The target is a PPPDE domain-containing protein from Eurotiomycetidae.

Target sequence: MPPTVKLHVAIYRSGVYKHWSLFVEGATDSEKIILHAVGYSTRYRFEMQNSNARQSKSLVELVYLCDVPAFKVEAIKDTAKNAVIHNEFAGYNCQDYVLELLDDLEAEGIIDRGDATYAANKASVKGKQEGLA

Starting minibinder sequence: NMSDKEVEKKLLILLKEKKKLRELLKKAIKENDRKKVEKYNELYYEKVKQLDELMKIAPKSEIVDKVLDELAESNAEVIRMQIDN

Predicted complex (target, then binder):
Amino acid sequence: MPPTVKLHVAIYRSGVYKHWSLFVEGATDSEKIILHAVGYSTRYRFEMQNSNARQSKSLVELVYLCDVPAFKVEAIKDTAKNAVIHNEFAGYNCQDYVLELLDDLEAEGIIDRGDATYAANKASVKGKQEGLA
Amino acid sequence: NMSDKEVEKKLLILLKEKKKLRELLKKAIKENDRKKVEKYNELYYEKVKQLDELMKIAPKSEIVDKVLDELAESNAEVIRMQIDN
Repeated sequence: MPPTVKLHVAIYRSGVYKHWSLFVEGATDSEKIILHAVGYSTRYRFEMQNSNARQSKSLVELVYLCDVPAFKVEAIKDTAKNAVIHNEFAGYNCQDYVLELLDDLEAEGIIDRGDATYAANKASVKGKQEGLA
Repeated sequence: NMSDKEVEKKLLILLKEKKKLRELLKKAIKENDRKKVEKYNELYYEKVKQLDELMKIAPKSEIVDKVLDELAESNAEVIRMQIDN
């Protein structure tokens, strides 16, 4: 079996709405990264950082999504870096970024959107989204 | 009934106060003082909430654009500090 990494949505306590990142959990500390959009309404940008979300004192919840082959981690990083950030909408925030990144990873075939466990886990994440009109 | 200039002036005041809170938060993290970290984190985001409300009536101007840019950079730094702490 090829080596795999775990994908999670990491949810952190932060102001009015919670902050979300996609946590890519490899085996070693150097293989643990988060992918997210940071900033403020109309001024979000992509950031990637080496971080173990499990060790963050601000972590509220870590929602497991699925395993992916480790050799696809660079493609995940590229997809996250190239994901569209909708700064034209004042209501767009980091939570939208993470959900749309998951859609992009599904479209790239990196995530099997037909997997029942993944679909249930993603639905759970969608249920935690804040600020919906 | 605030004029555009009064809104801009208040935004700059709130932004300056928010920056002071960010520096206090950074110091509390460096000192590993958990109670101060929680305190200054809460105060920082209360200031962000005040800025959010005022931004709803802010004019389109170069001053407001600069406030938005600085707010975004400050929030990004605070998020990084929270995640790493």

All structures and outcomes here are computed rather than measured, and each change in binding reflects how a structure prediction rates that variant's interface.

The first trial makes the mutation L51F in helix 2 of the binder, and the modelled interface is essentially unchanged. The leucine only grazes target Y40, whereas the phenylalanine rests against it. Meanwhile binder D52 stops packing against that same tyrosine, and some backbone hydrogen bonds near the binder's C-terminus disappear. The gain and the losses may cancel, and the starting design remains the incumbent.

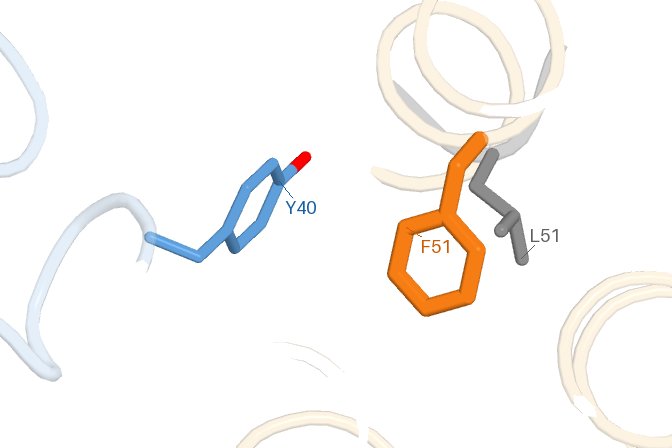
L51F beside target Y40, with the old side chain in gray, the new one in orange and the target in blue. Dashes in these pictures mark polar contacts in a single prediction; the description keeps to bonds found in a majority of the models.

With A76M, in helix 3, the modelled interface deteriorates. The alanine sits against V38 on a target strand, and methionine keeps that contact while reaching target R45 as well. A likely explanation is that the helix lies too close to the strand here to accommodate a long side chain comfortably. Alanine stays.

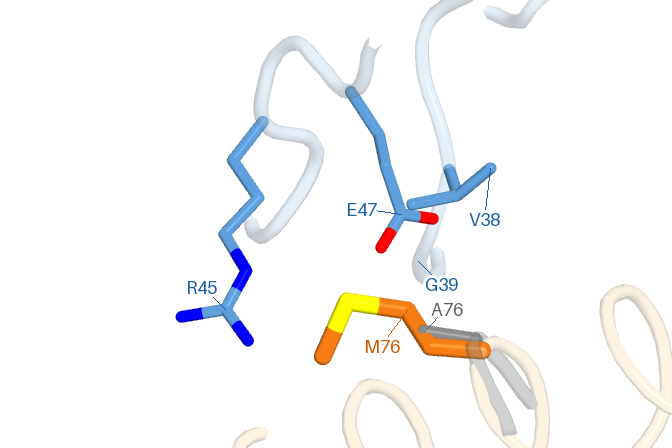
A76M with target V38, G39, R45 and E47.

The mutation I79N, a turn further along helix 3, makes the modelled interface deteriorate and is discarded. Both side chains contact target H19, but asparagine puts a polar amide in place of a branched hydrocarbon, probably a poorer match for the histidine ring. Elsewhere, binder M55 gains contact with target Y40, while backbone hydrogen bonds to target S56 and K57 are lost.

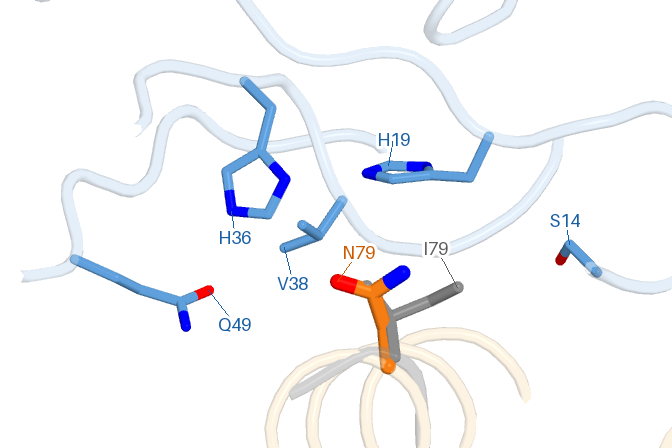
I79N among target S14, H19, H36, V38 and Q49.

The next trial tests A76L, and the modelled interface deteriorates sharply. Leucine retains alanine's contact with target V38 and extends to target E47, bringing a nonpolar group up to a charged residue. Since methionine also fares badly, limited room is the simplest inference, and the branched leucine may be less able to bend out of the way. The incumbent keeps A76.

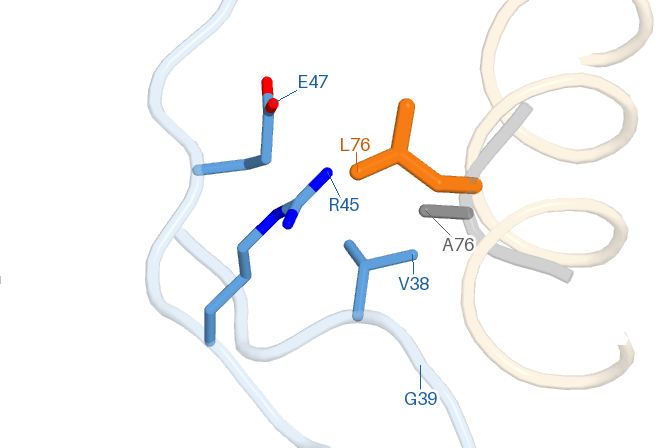
A76L with target V38, G39, R45 and E47.

At the binder's C-terminus, N85S leaves the modelled interface much as it was. Asparagine and serine make the same hydrogen bond to target K57, backbone to backbone, which presumably explains why the side chain matters little. Binder Q82 loses its backbone hydrogen bond to target S56 at no evident cost. The mutation is not adopted.

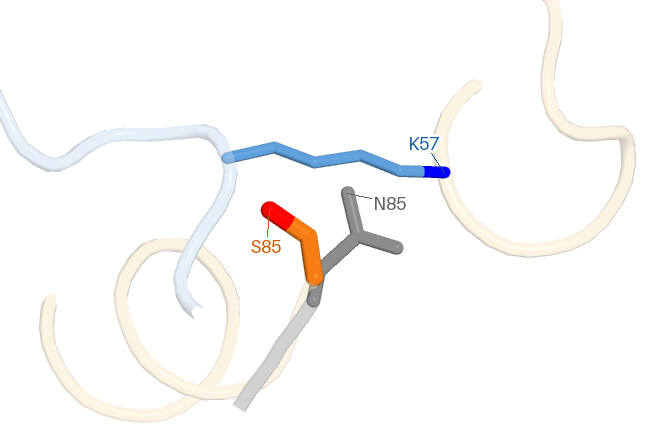
N85S next to target K57.

When V67L is introduced into helix 3, the modelled interface deteriorates, so valine is retained. Neither residue makes a persistent contact with the target, and the contacts therefore do not explain the result. An indirect effect on how the binder's own helices fit together is possible.

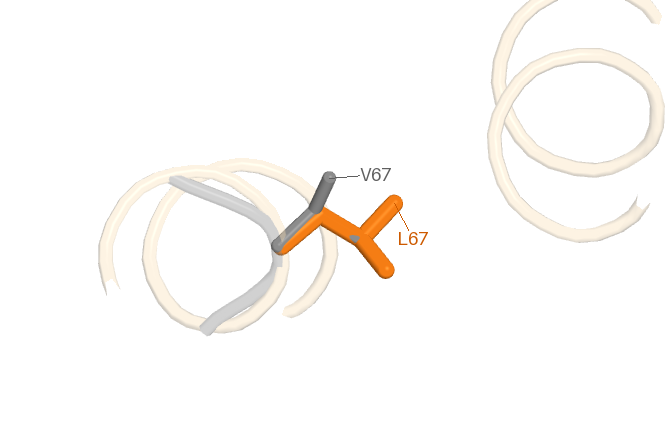
V67L, with no target residue near enough to be drawn.

Near the end of helix 3, I83F causes the modelled interface to deteriorate. Isoleucine nestles against target Y12 and I34, and its backbone hydrogen-bonds to target S56. Phenylalanine keeps the hydrophobic contacts and spreads onto target S51 and S56, but that hydrogen bond goes, as do those from the backbone of binder Q82 to target S56 and S58. The ring may be levering the helix end away from this loop. The incumbent stands.

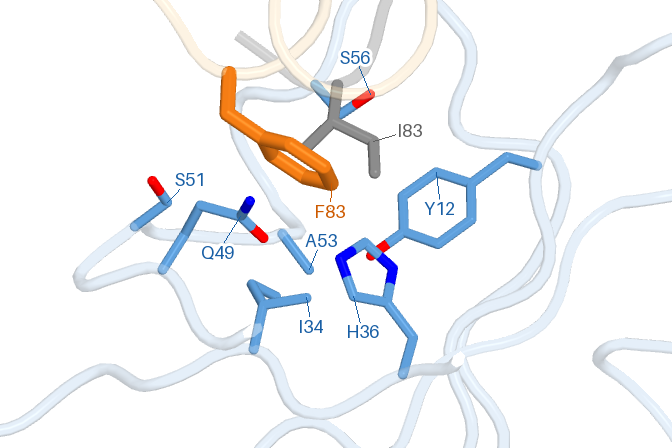
I83F among target Y12, I34, S51, S56 and their neighbours.

The following trial makes Q82L in helix 3, and the modelled interface improves. Glutamine engages the target through its backbone, which hydrogen-bonds to S56 and S58. Leucine preserves those bonds and adds packing against target S14, while binder N32 gains a hydrogen bond to target K57. A side chain that settles against one target loop without disturbing the backbone's hold on another plausibly accounts for the gain. This variant becomes the incumbent.

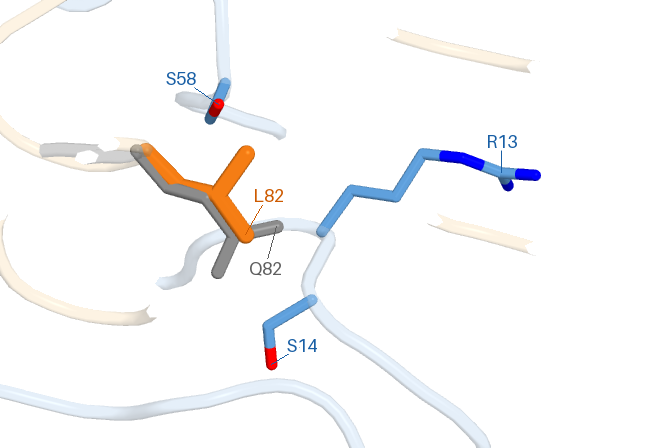
Q82L with target R13, S14 and S58.

On this new background, N85H makes no appreciable difference to the modelled interface. The terminal asparagine now only brushes target K57, and histidine lies more fully against it. However, binder R34 loses its contact with the lysine, along with the close approach of their positive charges. One partner for K57 seems simply to replace another, and the mutation is set aside.

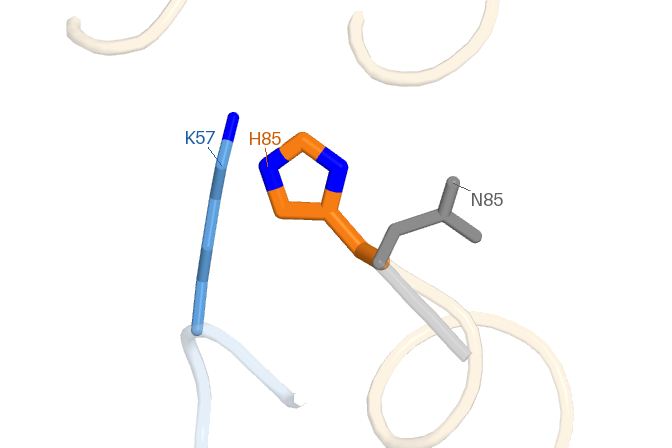
N85H next to target K57.

With I83V, the modelled interface holds steady. Although a carbon smaller, valine reproduces isoleucine's packing against target Y12 and I34 and its backbone hydrogen bond to target S56. Neighbouring binder residues pick up contacts with target V38, Q49 and S51, while binder N32 releases target K57. Isoleucine is kept, but the contrast with phenylalanine suggests that this site suits compact aliphatic side chains.

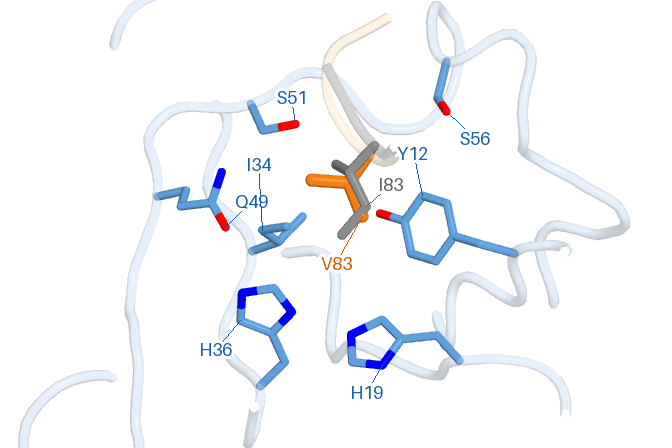
I83V among target Y12, H19, I34, S56 and their neighbours.

The mutation R34M, early in helix 2, leaves the modelled interface about level with the incumbent's and is not carried forward. Arginine lies against target K57 despite their shared positive charge, and methionine keeps the contact without the charge. The apparent repulsion may cost little to begin with, since long, flexible side chains can turn their charged tips toward water.

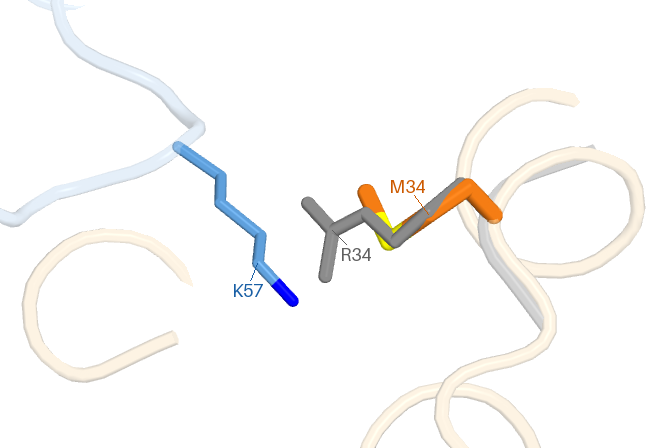
R34M beside target K57.

A trial of D84R, at the end of helix 3, produces no real change in the modelled interface. Aspartate makes only glancing contact with target Q49 and S51, and arginine finds no lasting partner, although binder R80 comes to rest against Q49. Tolerance of a charge reversal suggests that this position lies at the margin of the interface. Aspartate remains.

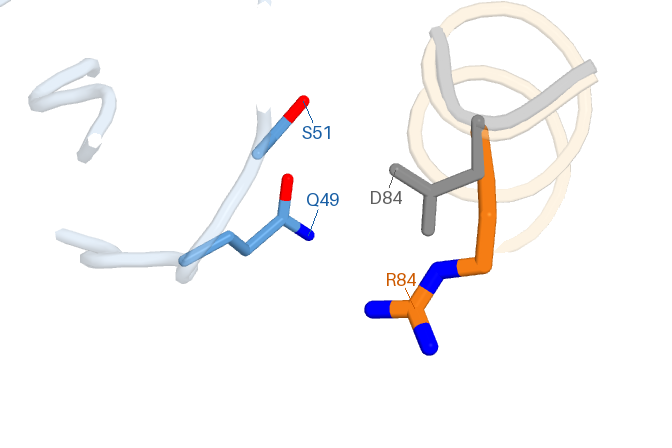
D84R near target Q49 and S51.

At the same position, D84S neither improves nor worsens the modelled interface noticeably. Serine retains only a faint contact with target Q49. Binder R80 again packs against that glutamine, and the hydrogen bond from binder N32 to target K57 drops out. Acidic, basic and small polar residues thus perform alike here, and the incumbent is unchanged.

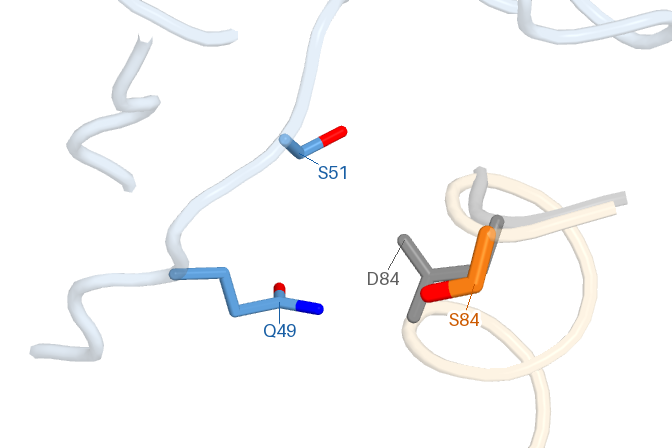
D84S near target Q49 and S51.

Next comes N41R in helix 2, with which the modelled interface improves. Asparagine scarcely reaches target R13 and S14, whereas arginine lies against R13 and hydrogen-bonds to the backbone of S14. Binder Y45 gives up its own bond to that backbone, and the contacts of binder L82 with target S14 and of binder N32 with target K57 also lapse. Arginine's reach and hydrogen-bond donors apparently outweigh both these losses and the nearby positive charge. N41R joins Q82L in the incumbent.

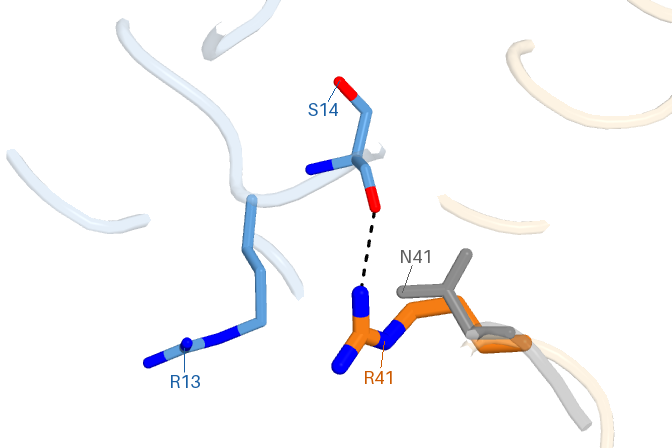
N41R with target R13 and S14.

The modelled interface after L82E is comparable to the incumbent's. Leucine at this stage contributes only a backbone hydrogen bond to target S58. Glutamate keeps it, restores the bond to target S56, and both touches and hydrogen-bonds to target S14. Binder Y45 and V48 also gain contacts along the target's S14–V16 loop, but binder R41 loses its bond to the S14 backbone. That loss, or the cost of stripping water from a carboxylate, may offset the additions. Leucine stays.

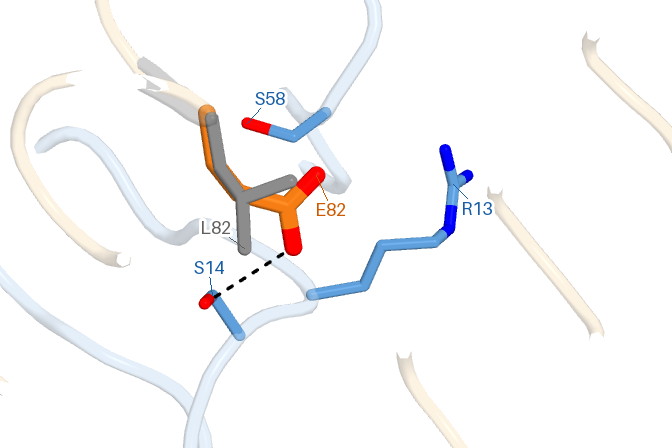
L82E with target R13, S14 and S58.

Earlier in helix 3, L68I has little effect on the modelled interface and is not taken up. Both isomers pack against target Y40 and R43, and binder K49 gains a contact with target V16. The tyrosine ring and the arginine's aliphatic stem appear to accept a hydrophobic partner of this size with either branching pattern.

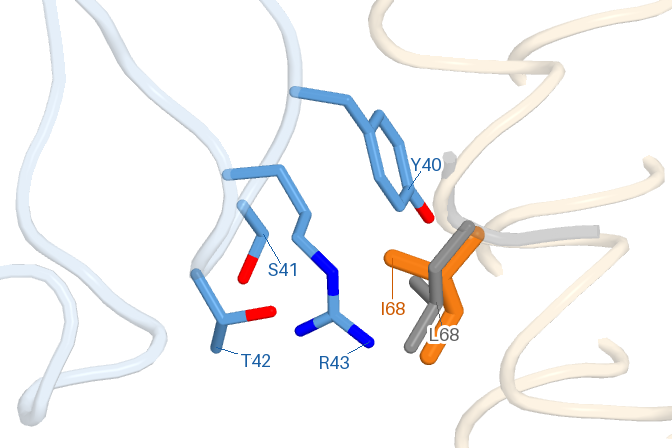
L68I beside target Y40, S41, T42 and R43.

With A72T, also in helix 3, the modelled interface stays about the same. Alanine contacts target G39 and R43, and threonine retains only R43. The salt bridge from binder D65 to that arginine is lost, while the backbone of binder L82 regains its bond to target S56. A modest increase in size seems tolerable here but brings no advantage, so alanine is kept.

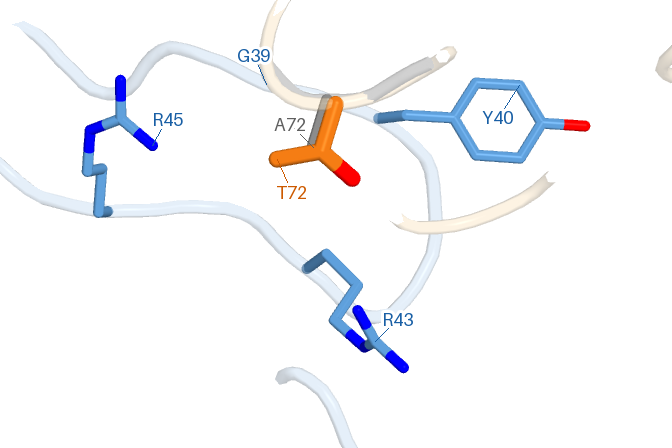
A72T with target G39, Y40, R43 and R45.

The best design overall is N41R+Q82L, whose modelled interface improves on that of the starting design and is predicted with confidence.

Final sequence: NMSDKEVEKKLLILLKEKKKLRELLKKAIKENDRKKVEKYRELYYEKVKQLDELMKIAPKSEIVDKVLDELAESNAEVIRMLIDN

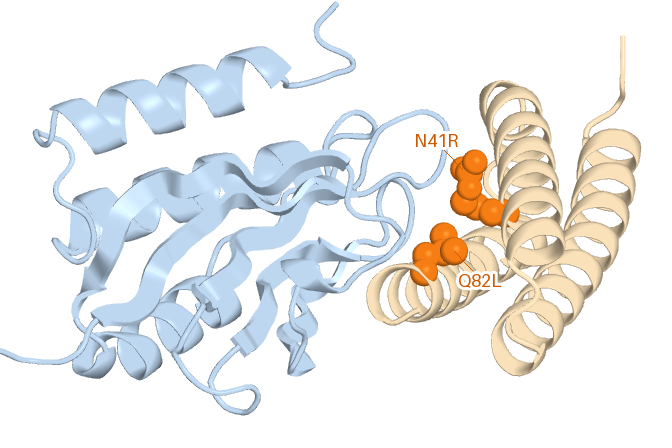
The final complex, with the target in pale blue, the binder in pale orange and the side chains of N41R+Q82L as orange spheres.

For this target, the predictions favor a binder that lays a helix of compact nonpolar side chains across the strands. Binder position 76, against target V38, does best as alanine among the residues tried. Position 79, against target H19 and V38, prefers isoleucine to a polar amide, and position 83, against target Y12 and I34, takes isoleucine or valine. The target's G39–R43 loop is met by leucine or isoleucine at 68, leucine at 71 and a small residue at 72.

Polar contacts surround this core. Binder D52 and N75 hydrogen-bond to target Y40 and the G39 backbone, respectively. Salt bridges join binder D65 and D69 to target R43, binder E73 to target R45, and binder R80 to target E47. These binder residues are not varied, so their individual worth is untested. The predicted gains come beside the target's R13–S14 loop, where binder Y45 already packs, from arginine at 41 and leucine at 82, with glutamate serving about as well at 82 once R41 is present.

The predictions disfavor bulky residues at binder position 76, phenylalanine at 83, asparagine at 79 and, away from direct contact, leucine at 67. They are largely indifferent to the substitutions tried at 34, 51, 84 and 85. They reward neither extra contacts nor the removal of a like-charge pair automatically, and appear instead to favor side chains that fit the available space while keeping the end of helix 3 hydrogen-bonded to the target's S56–S58 loop.